The target is carbon monoxide dehydrogenase from Pararhodobacter.

Target sequence: MEITDSRLVAASQRDVWAAVHDPEILRQAIPGCQSLIATGARMEAEVTLKIGPVKATFKGDVTFDEEHPHDSMVLQGAGKGGIAGFAKGRARVTLTPEGAGTRIDYCVDVTVGGKIAQLGARLIQGTATKLSAEFFDRLEAQLVTETPAG

Starting minibinder sequence: SSNMSPEEKMLNAILMLLRKFNKAFAAGASKEELRKLLKEMEKFGKENRSKMTDEQKKYLAARYKSKKALVDQ

The predicted pose of the binder on its target:
């Protein structure tokens, strides 16, 4: 299933790029993130989410792919949540300067399996939409602390 | 000819106000200083309401609310 959206943040393209690649910022921005440990270009994550009546903890990894520095990237992740099933995601993120800010365009493709998949596509898509929006809200809040001295 | 429309100029002014707050917050400004910046945002919104698009009004209001929450914590 696919989520596409756009938002304008009051930060430079360089600052947004740096924030998305900062493991500490990502740990705080990812809803339900319990741990995020970076090893080179690979991040190992543990994320606990409630999807409808199902609470699941996913363990897996996130990687950066197809990077064009400051302009675009692909985030790929896959995790297993035991009896709850698995989740797999791919997000294409594009940054464009817009005035004194940056426009973030994102397209997220999510696949789920197991018990979570039985909850139905509407609930899963609604949850993914909310979590994606929350991620960028939290990411933007972190950008308040990263403006370089001008 | 102008390289910037009135709508583009207004959006840029809004973004500069938000970046001013962000810079002060990152530098460890006091709650009093941050509230002063919030008052500037509020005053700007009131004084320029007729010059803003509906989207710009919604954007500034949402960002103001988010920044106020950071200060009131």

All structures and binding outcomes here are computed predictions, with no experimental measurements behind them.

Problem 1. The starting binder has no reliably placed contacts with the target. What does L18F/R19M/Y59M, in its first and third helices, do?

Solution. The modelled interaction gets weaker, and the mutations are dropped. The binder still has no dependable placement, so contacts cannot explain why.

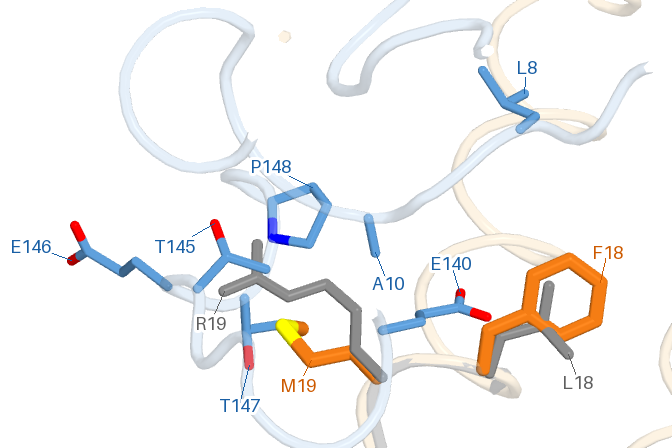
L18F and R19M (old side chains gray, new ones orange) are shown with target residues in blue, including L8, A10, E140 and E146. Dashes in these pictures mark polar contacts in a single prediction; the description keeps to bonds found in a majority of the models.

Problem 2. Again from the unplaced starting design, how does L15F/N22R in helix 1 fare?

Solution. The pair is predicted to be helpful and gives the best design so far. Binder F15 rests against target loop residues A10, A100 and G101. Binder R22 forms a salt bridge with target E146, hydrogen-bonds to the backbone of A10 and L143, and touches V144. Either the broad ring or the long charged side chain could be anchoring the binder.

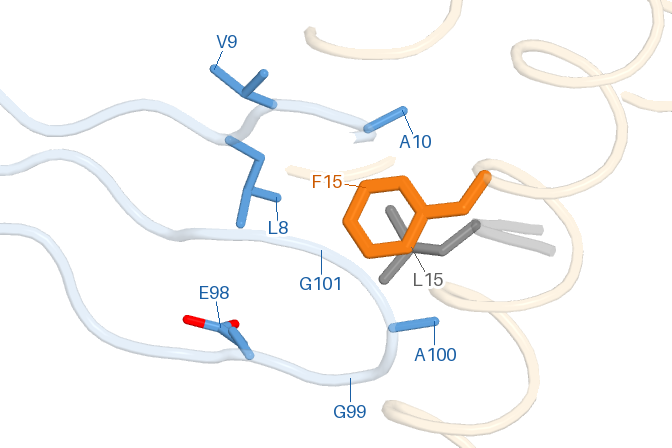
L15F is shown with target A10, A100 and G101.

Problem 3. Binder E8 touches target G99, binder L11 lies against target L8 and E98, and binder R22 pairs with target E146. What follows from E8T/L11H/R22F?

Solution. The modelled interaction gets much weaker, and the set is discarded. The binder no longer docks convincingly, perhaps because it gives up a nonpolar contact and a charge pair together.

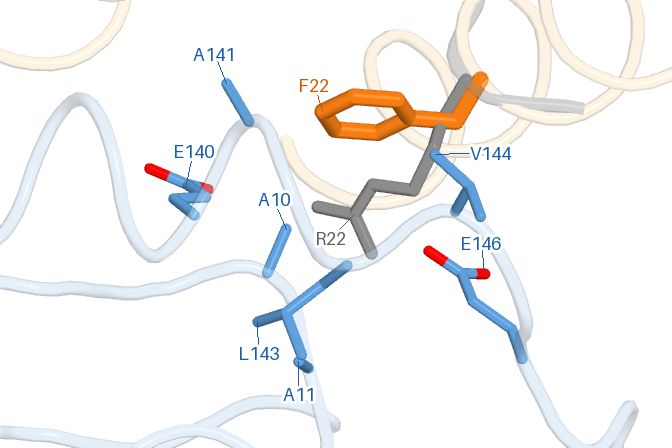
R22F is shown with target A10, L143, V144 and E146.

Problem 4. Binder R19 bonds to the target's A100 backbone and pairs with its E146. In helix 3, binder E55 touches target L8 and pairs with R103. What about R19Q/E55Y?

Solution. This is predicted to be very harmful and is not kept. No reliable complex emerges. Removing charged partners from both helices may be responsible, as may the bulk of tyrosine.

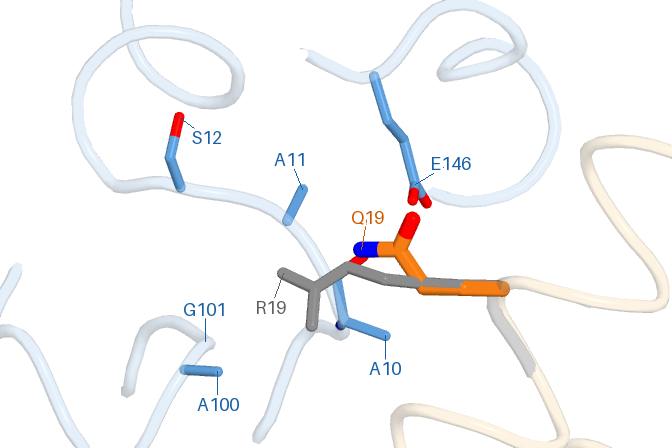
R19Q is shown with target A10, A100 and E146.

Problem 5. What if binder E55, beside target L8 and R103, changes alone, as E55L?

Solution. The modelled interaction gets much stronger, and E55L is carried forward. Binder L55 nestles against S6, L8 and R103 on the target's strands. The binder shifts: its K58 reaches target D5 and the S6 backbone, and its Y59 meets target E140, while its L18, R19 and R22 lose contacts with target A10 or A100. Nonpolar packing apparently suits this patch better than a salt bridge.

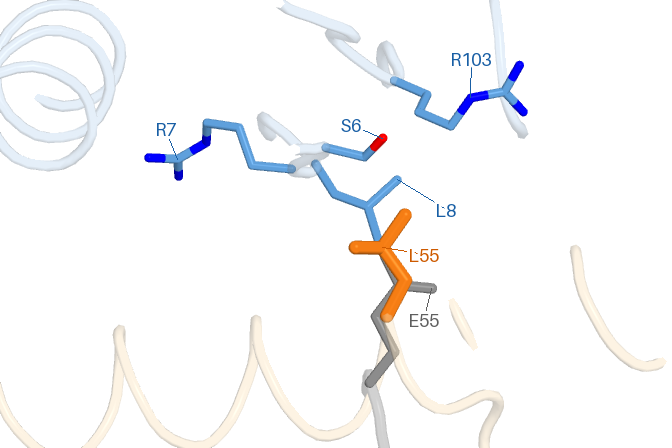
E55L is shown with target S6, R7, L8 and R103.

Problem 6. Binder L55 now covers that patch, while binder Y59 touches target L8 and hydrogen-bonds to E140. How does L55Q/Y59W do?

Solution. The prediction is of great harm, so both old residues stay. The binder's placement becomes uncertain. Glutamine may be too polar for the patch, or tryptophan too large for the tyrosine's place.

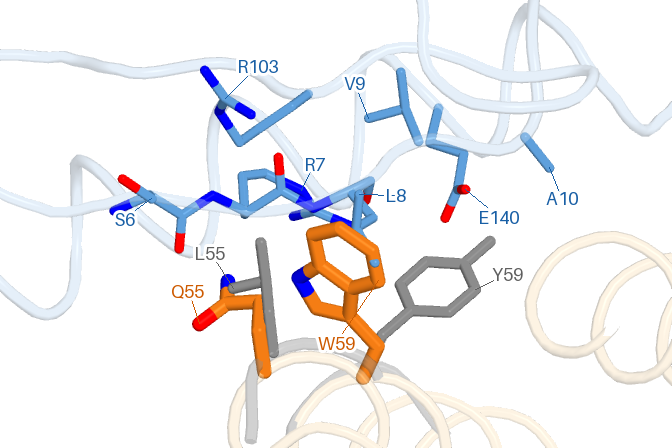
L55Q and Y59W are shown with target S6, L8, R103 and E140.

Problem 7. Binder L11 and Y59 both touch target L8, and also contact target E98 and E140, respectively. What is the effect of L11H/Y59M?

Solution. The modelled interaction weakens sharply, and the pair is rejected. No trustworthy docking remains, plausibly because packing around target L8 is disturbed from both helices and methionine lacks tyrosine's hydroxyl.

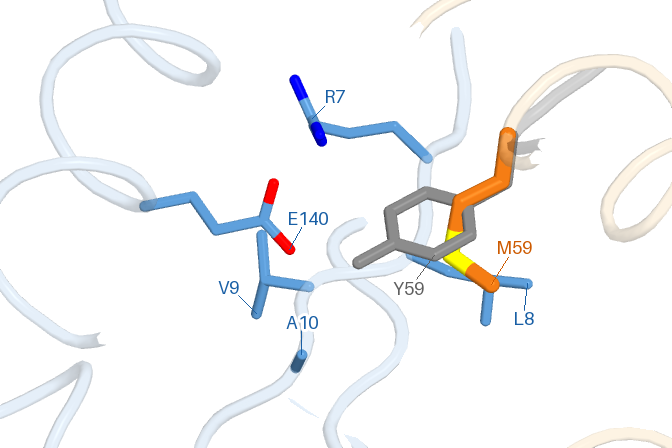
Y59M is shown with target R7, L8 and E140.

Problem 8. Binder A13 in helix 1 and G45 in helix 2 make no lasting contact with the target. Does A13K/G45A matter?

Solution. It is predicted to be helpful and joins the best design so far. Neither new residue holds on to the target, so contacts do not explain the gain. Alanine favors helices more than glycine does and might steady the fold.

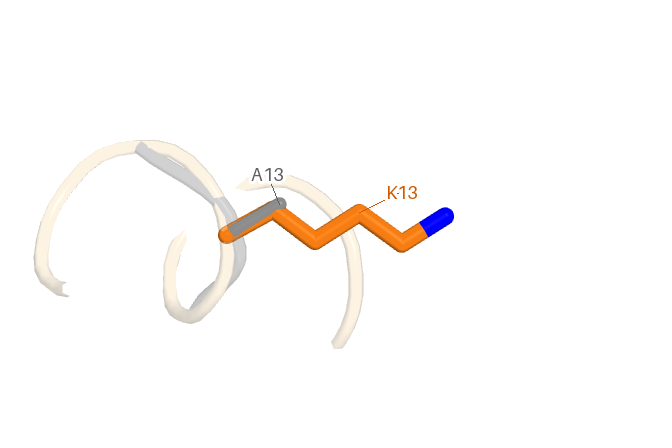
A13K is shown, with no target residue near enough to draw.

Problem 9. Binder R22 bonds to the target's V144 backbone and pairs with its E146. Binder R63, in helix 3, pairs with target D137 and E140 but sits near the positive target R7. What does R22V/R63Y bring?

Solution. A weaker modelled interaction results, and the arginines stay. Binder V22 keeps only packing with target V144, and binder Y63 finds no steady partner. Binder L18 and R19 gain contacts around target A10, but these probably cannot repay the lost salt bridges, including that of binder R19.

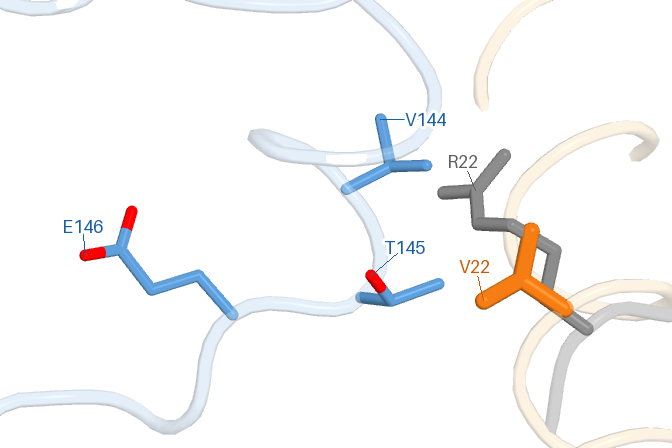
R22V is shown with target V144, T145 and E146.

Problem 10. Binder F15 lies against target V9, A10, A100 and G101, and binder R22 and R63 have their acidic partners. How does F15Y/R22M/R63H compare?

Solution. It is predicted to be very harmful and is set aside. Binder Y15 adds a hydrogen bond to the target's E98 backbone, binder M22 touches target V144, and binder H63 bonds to target R7 and E140. The salt bridges from binder positions 19, 22 and 63 vanish, which may outweigh the new hydrogen bonds.

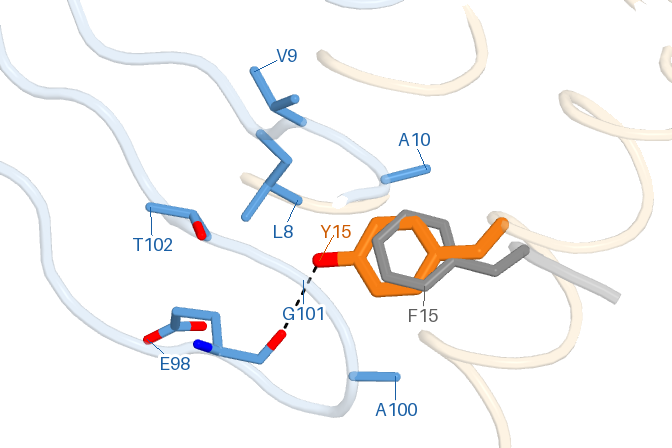
F15Y is shown with target V9, A10, E98, A100 and G101.

Problem 11. Binder E8 touches target G99, and binder R63 pairs with target D137 and E140. What happens with E8M/R63W?

Solution. The modelled interaction gets far weaker, and neither mutation is kept. The binder has no clear position on the target. Trading charges for large nonpolar groups may suit these sites poorly, though either mutation could be at fault.

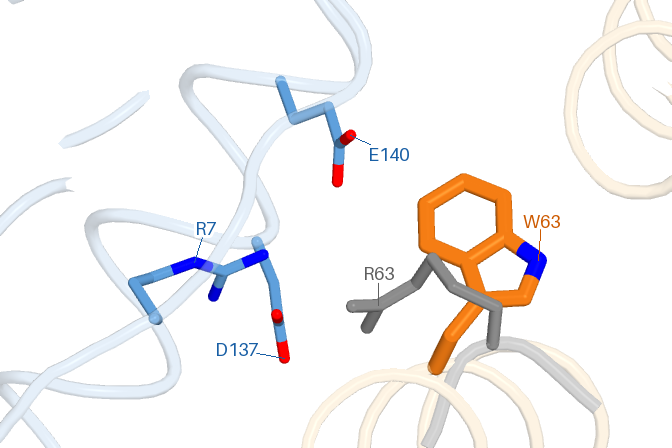
R63W is shown with target R7, D137 and E140.

Problem 12. Binder R19 forms a salt bridge with target E146. What does R19K change?

Solution. The swap is predicted to be harmless but no real gain, so R19 stays. Binder K19 only grazes target E146, suggesting that this particular salt bridge contributes little.

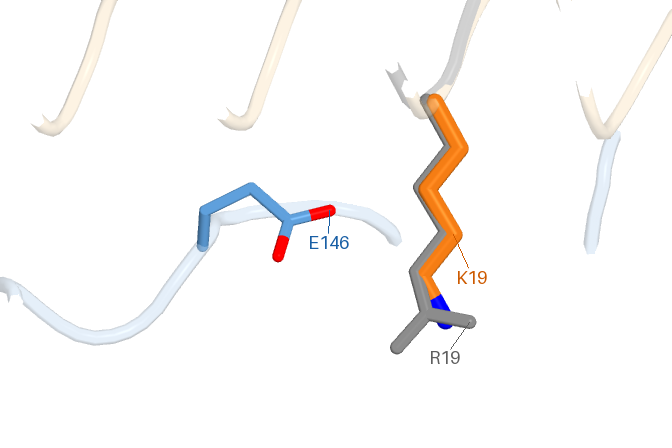
R19K is shown with target E146.

Problem 13. Binder Y59 contacts target L8 and E140, and binder R63 pairs with target D137 and E140. Where does Y59V/R63K lead?

Solution. It leads to a much weaker modelled interaction and is dropped. The complex cannot be placed with confidence. Since lysine keeps the charge, the lost tyrosine ring and hydroxyl are the likelier cause, although this trial does not separate the mutations.

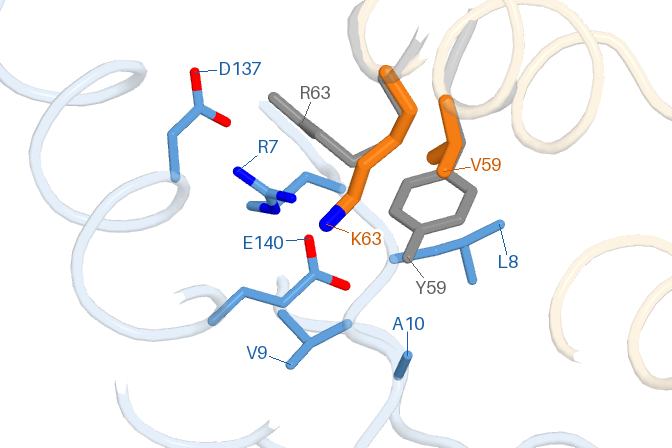
Y59V and R63K are shown with target R7, L8, D137 and E140.

Problem 14. Binder L11 touches target L8 and E98, while binder N12 lies on target G99 and A100 and bonds to the latter's backbone. How does L11V/N12D fare?

Solution. The pair is predicted to be very harmful and is discarded. Binder V11 no longer reaches target L8, binder D12 keeps the hydrogen bond but loses packing with target A100, and binder F15 loses target V9. A shorter side chain and a new charge probably loosen the fit of helix 1.

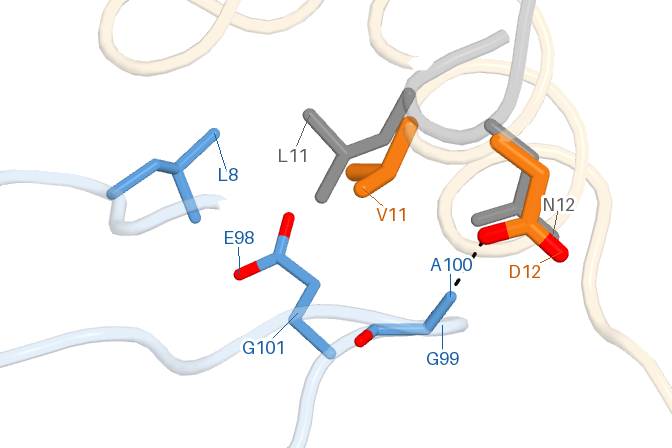
L11V and N12D are shown with target L8, E98, G99 and A100.

Problem 15. Binder L18 and K65 have no steady target partners, while binder R63 sits by target D137, E140 and R7. What comes of L18V/R63F/K65R?

Solution. The modelled interaction gets stronger, and all three are carried forward. Binder V18 and F63 only brush target E140, and binder R65 has no lasting contact. Elsewhere, binder F15 gains target L8, binder R19 trades target E146 for V144 and the A10 backbone, and binder R22 now pairs with target D137 and E140. The benefit may come from this rearrangement, with no single mutation earning the credit.

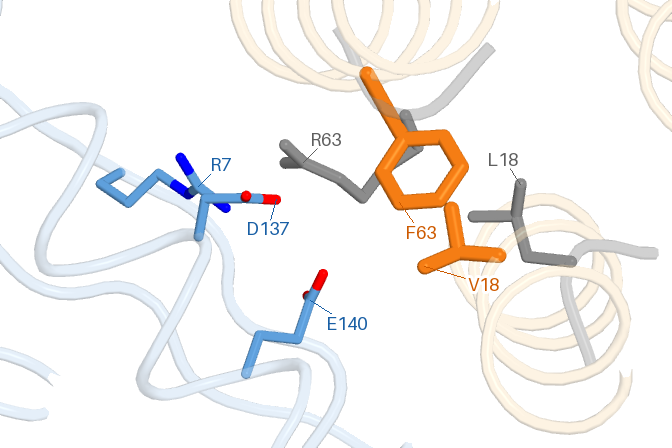
L18V and R63F are shown with target R7, D137 and E140.

Problem 16. Binder R22 pairs with target D137 and E140 and lies along A141 and V144, while binder F63 grazes target E140. What does R22N/F63R do?

Solution. It is predicted to be very harmful and is rejected. Binder R63 regains the acidic pair, close to target R7, but binder N22 scarcely reaches target V144 and E146. The binder shifts, and helix 1 loses contacts with target G99, L8 and A10. An arginine at 63 apparently cannot stand in for one at 22.

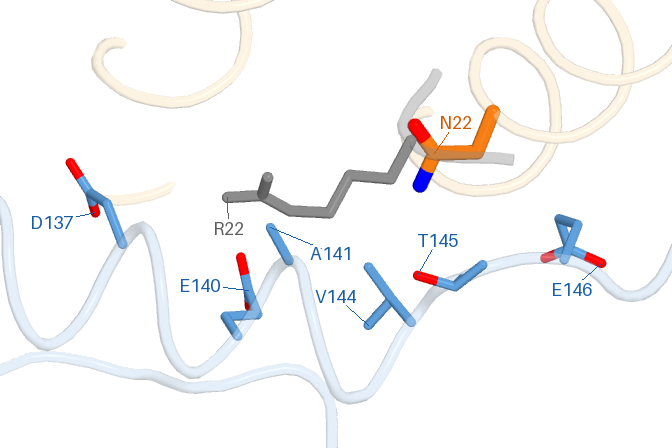
R22N is shown with target D137, E140, A141 and V144.

The overall best design comes from trial 15 and carries A13K/L15F/L18V/N22R/G45A/E55L/R63F/K65R. Its modelled interaction is far stronger than the starting design's, and its interface is predicted with confidence.

Final sequence: SSNMSPEEKMLNKIFMLVRKFRKAFAAGASKEELRKLLKEMEKFAKENRSKMTDLQKKYLAAFYRSKKALVDQ

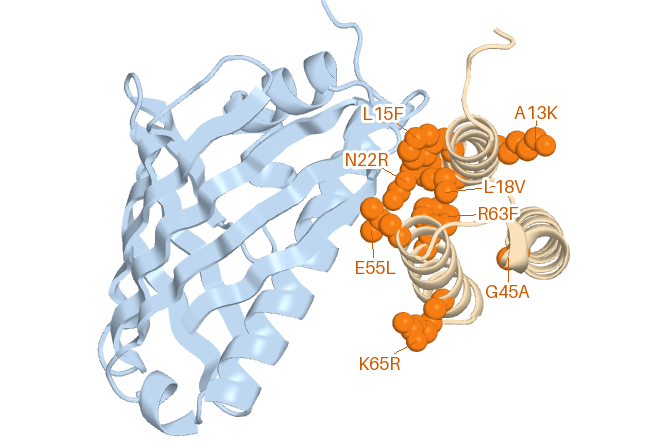
The final complex is shown with the target pale blue, the binder pale orange and the side chains that differ from the start as orange spheres.

The predictions favor a binder that surrounds target L8 with nonpolar side chains. Leucine at binder position 55 has the clearest support, because it is tested alone. Grouped mutations also point to binder L11, to F15 against the target's A10 and A100 loops, and to Y59, which hydrogen-bonds to target E140.

Around this core, they favor binder N12 at the target's A100 backbone and a long, positive R22 along the target helix bearing D137 and E140. Binder K58 and K67 add salt bridges to target D5 and D137. Binder position 19 tolerates lysine in the design tested, and position 63 need not be charged. The predictions argue against making binder positions 11 or 55 polar, shortening L11, or replacing R22 or Y59, though each of these warnings comes from mutations made in combination.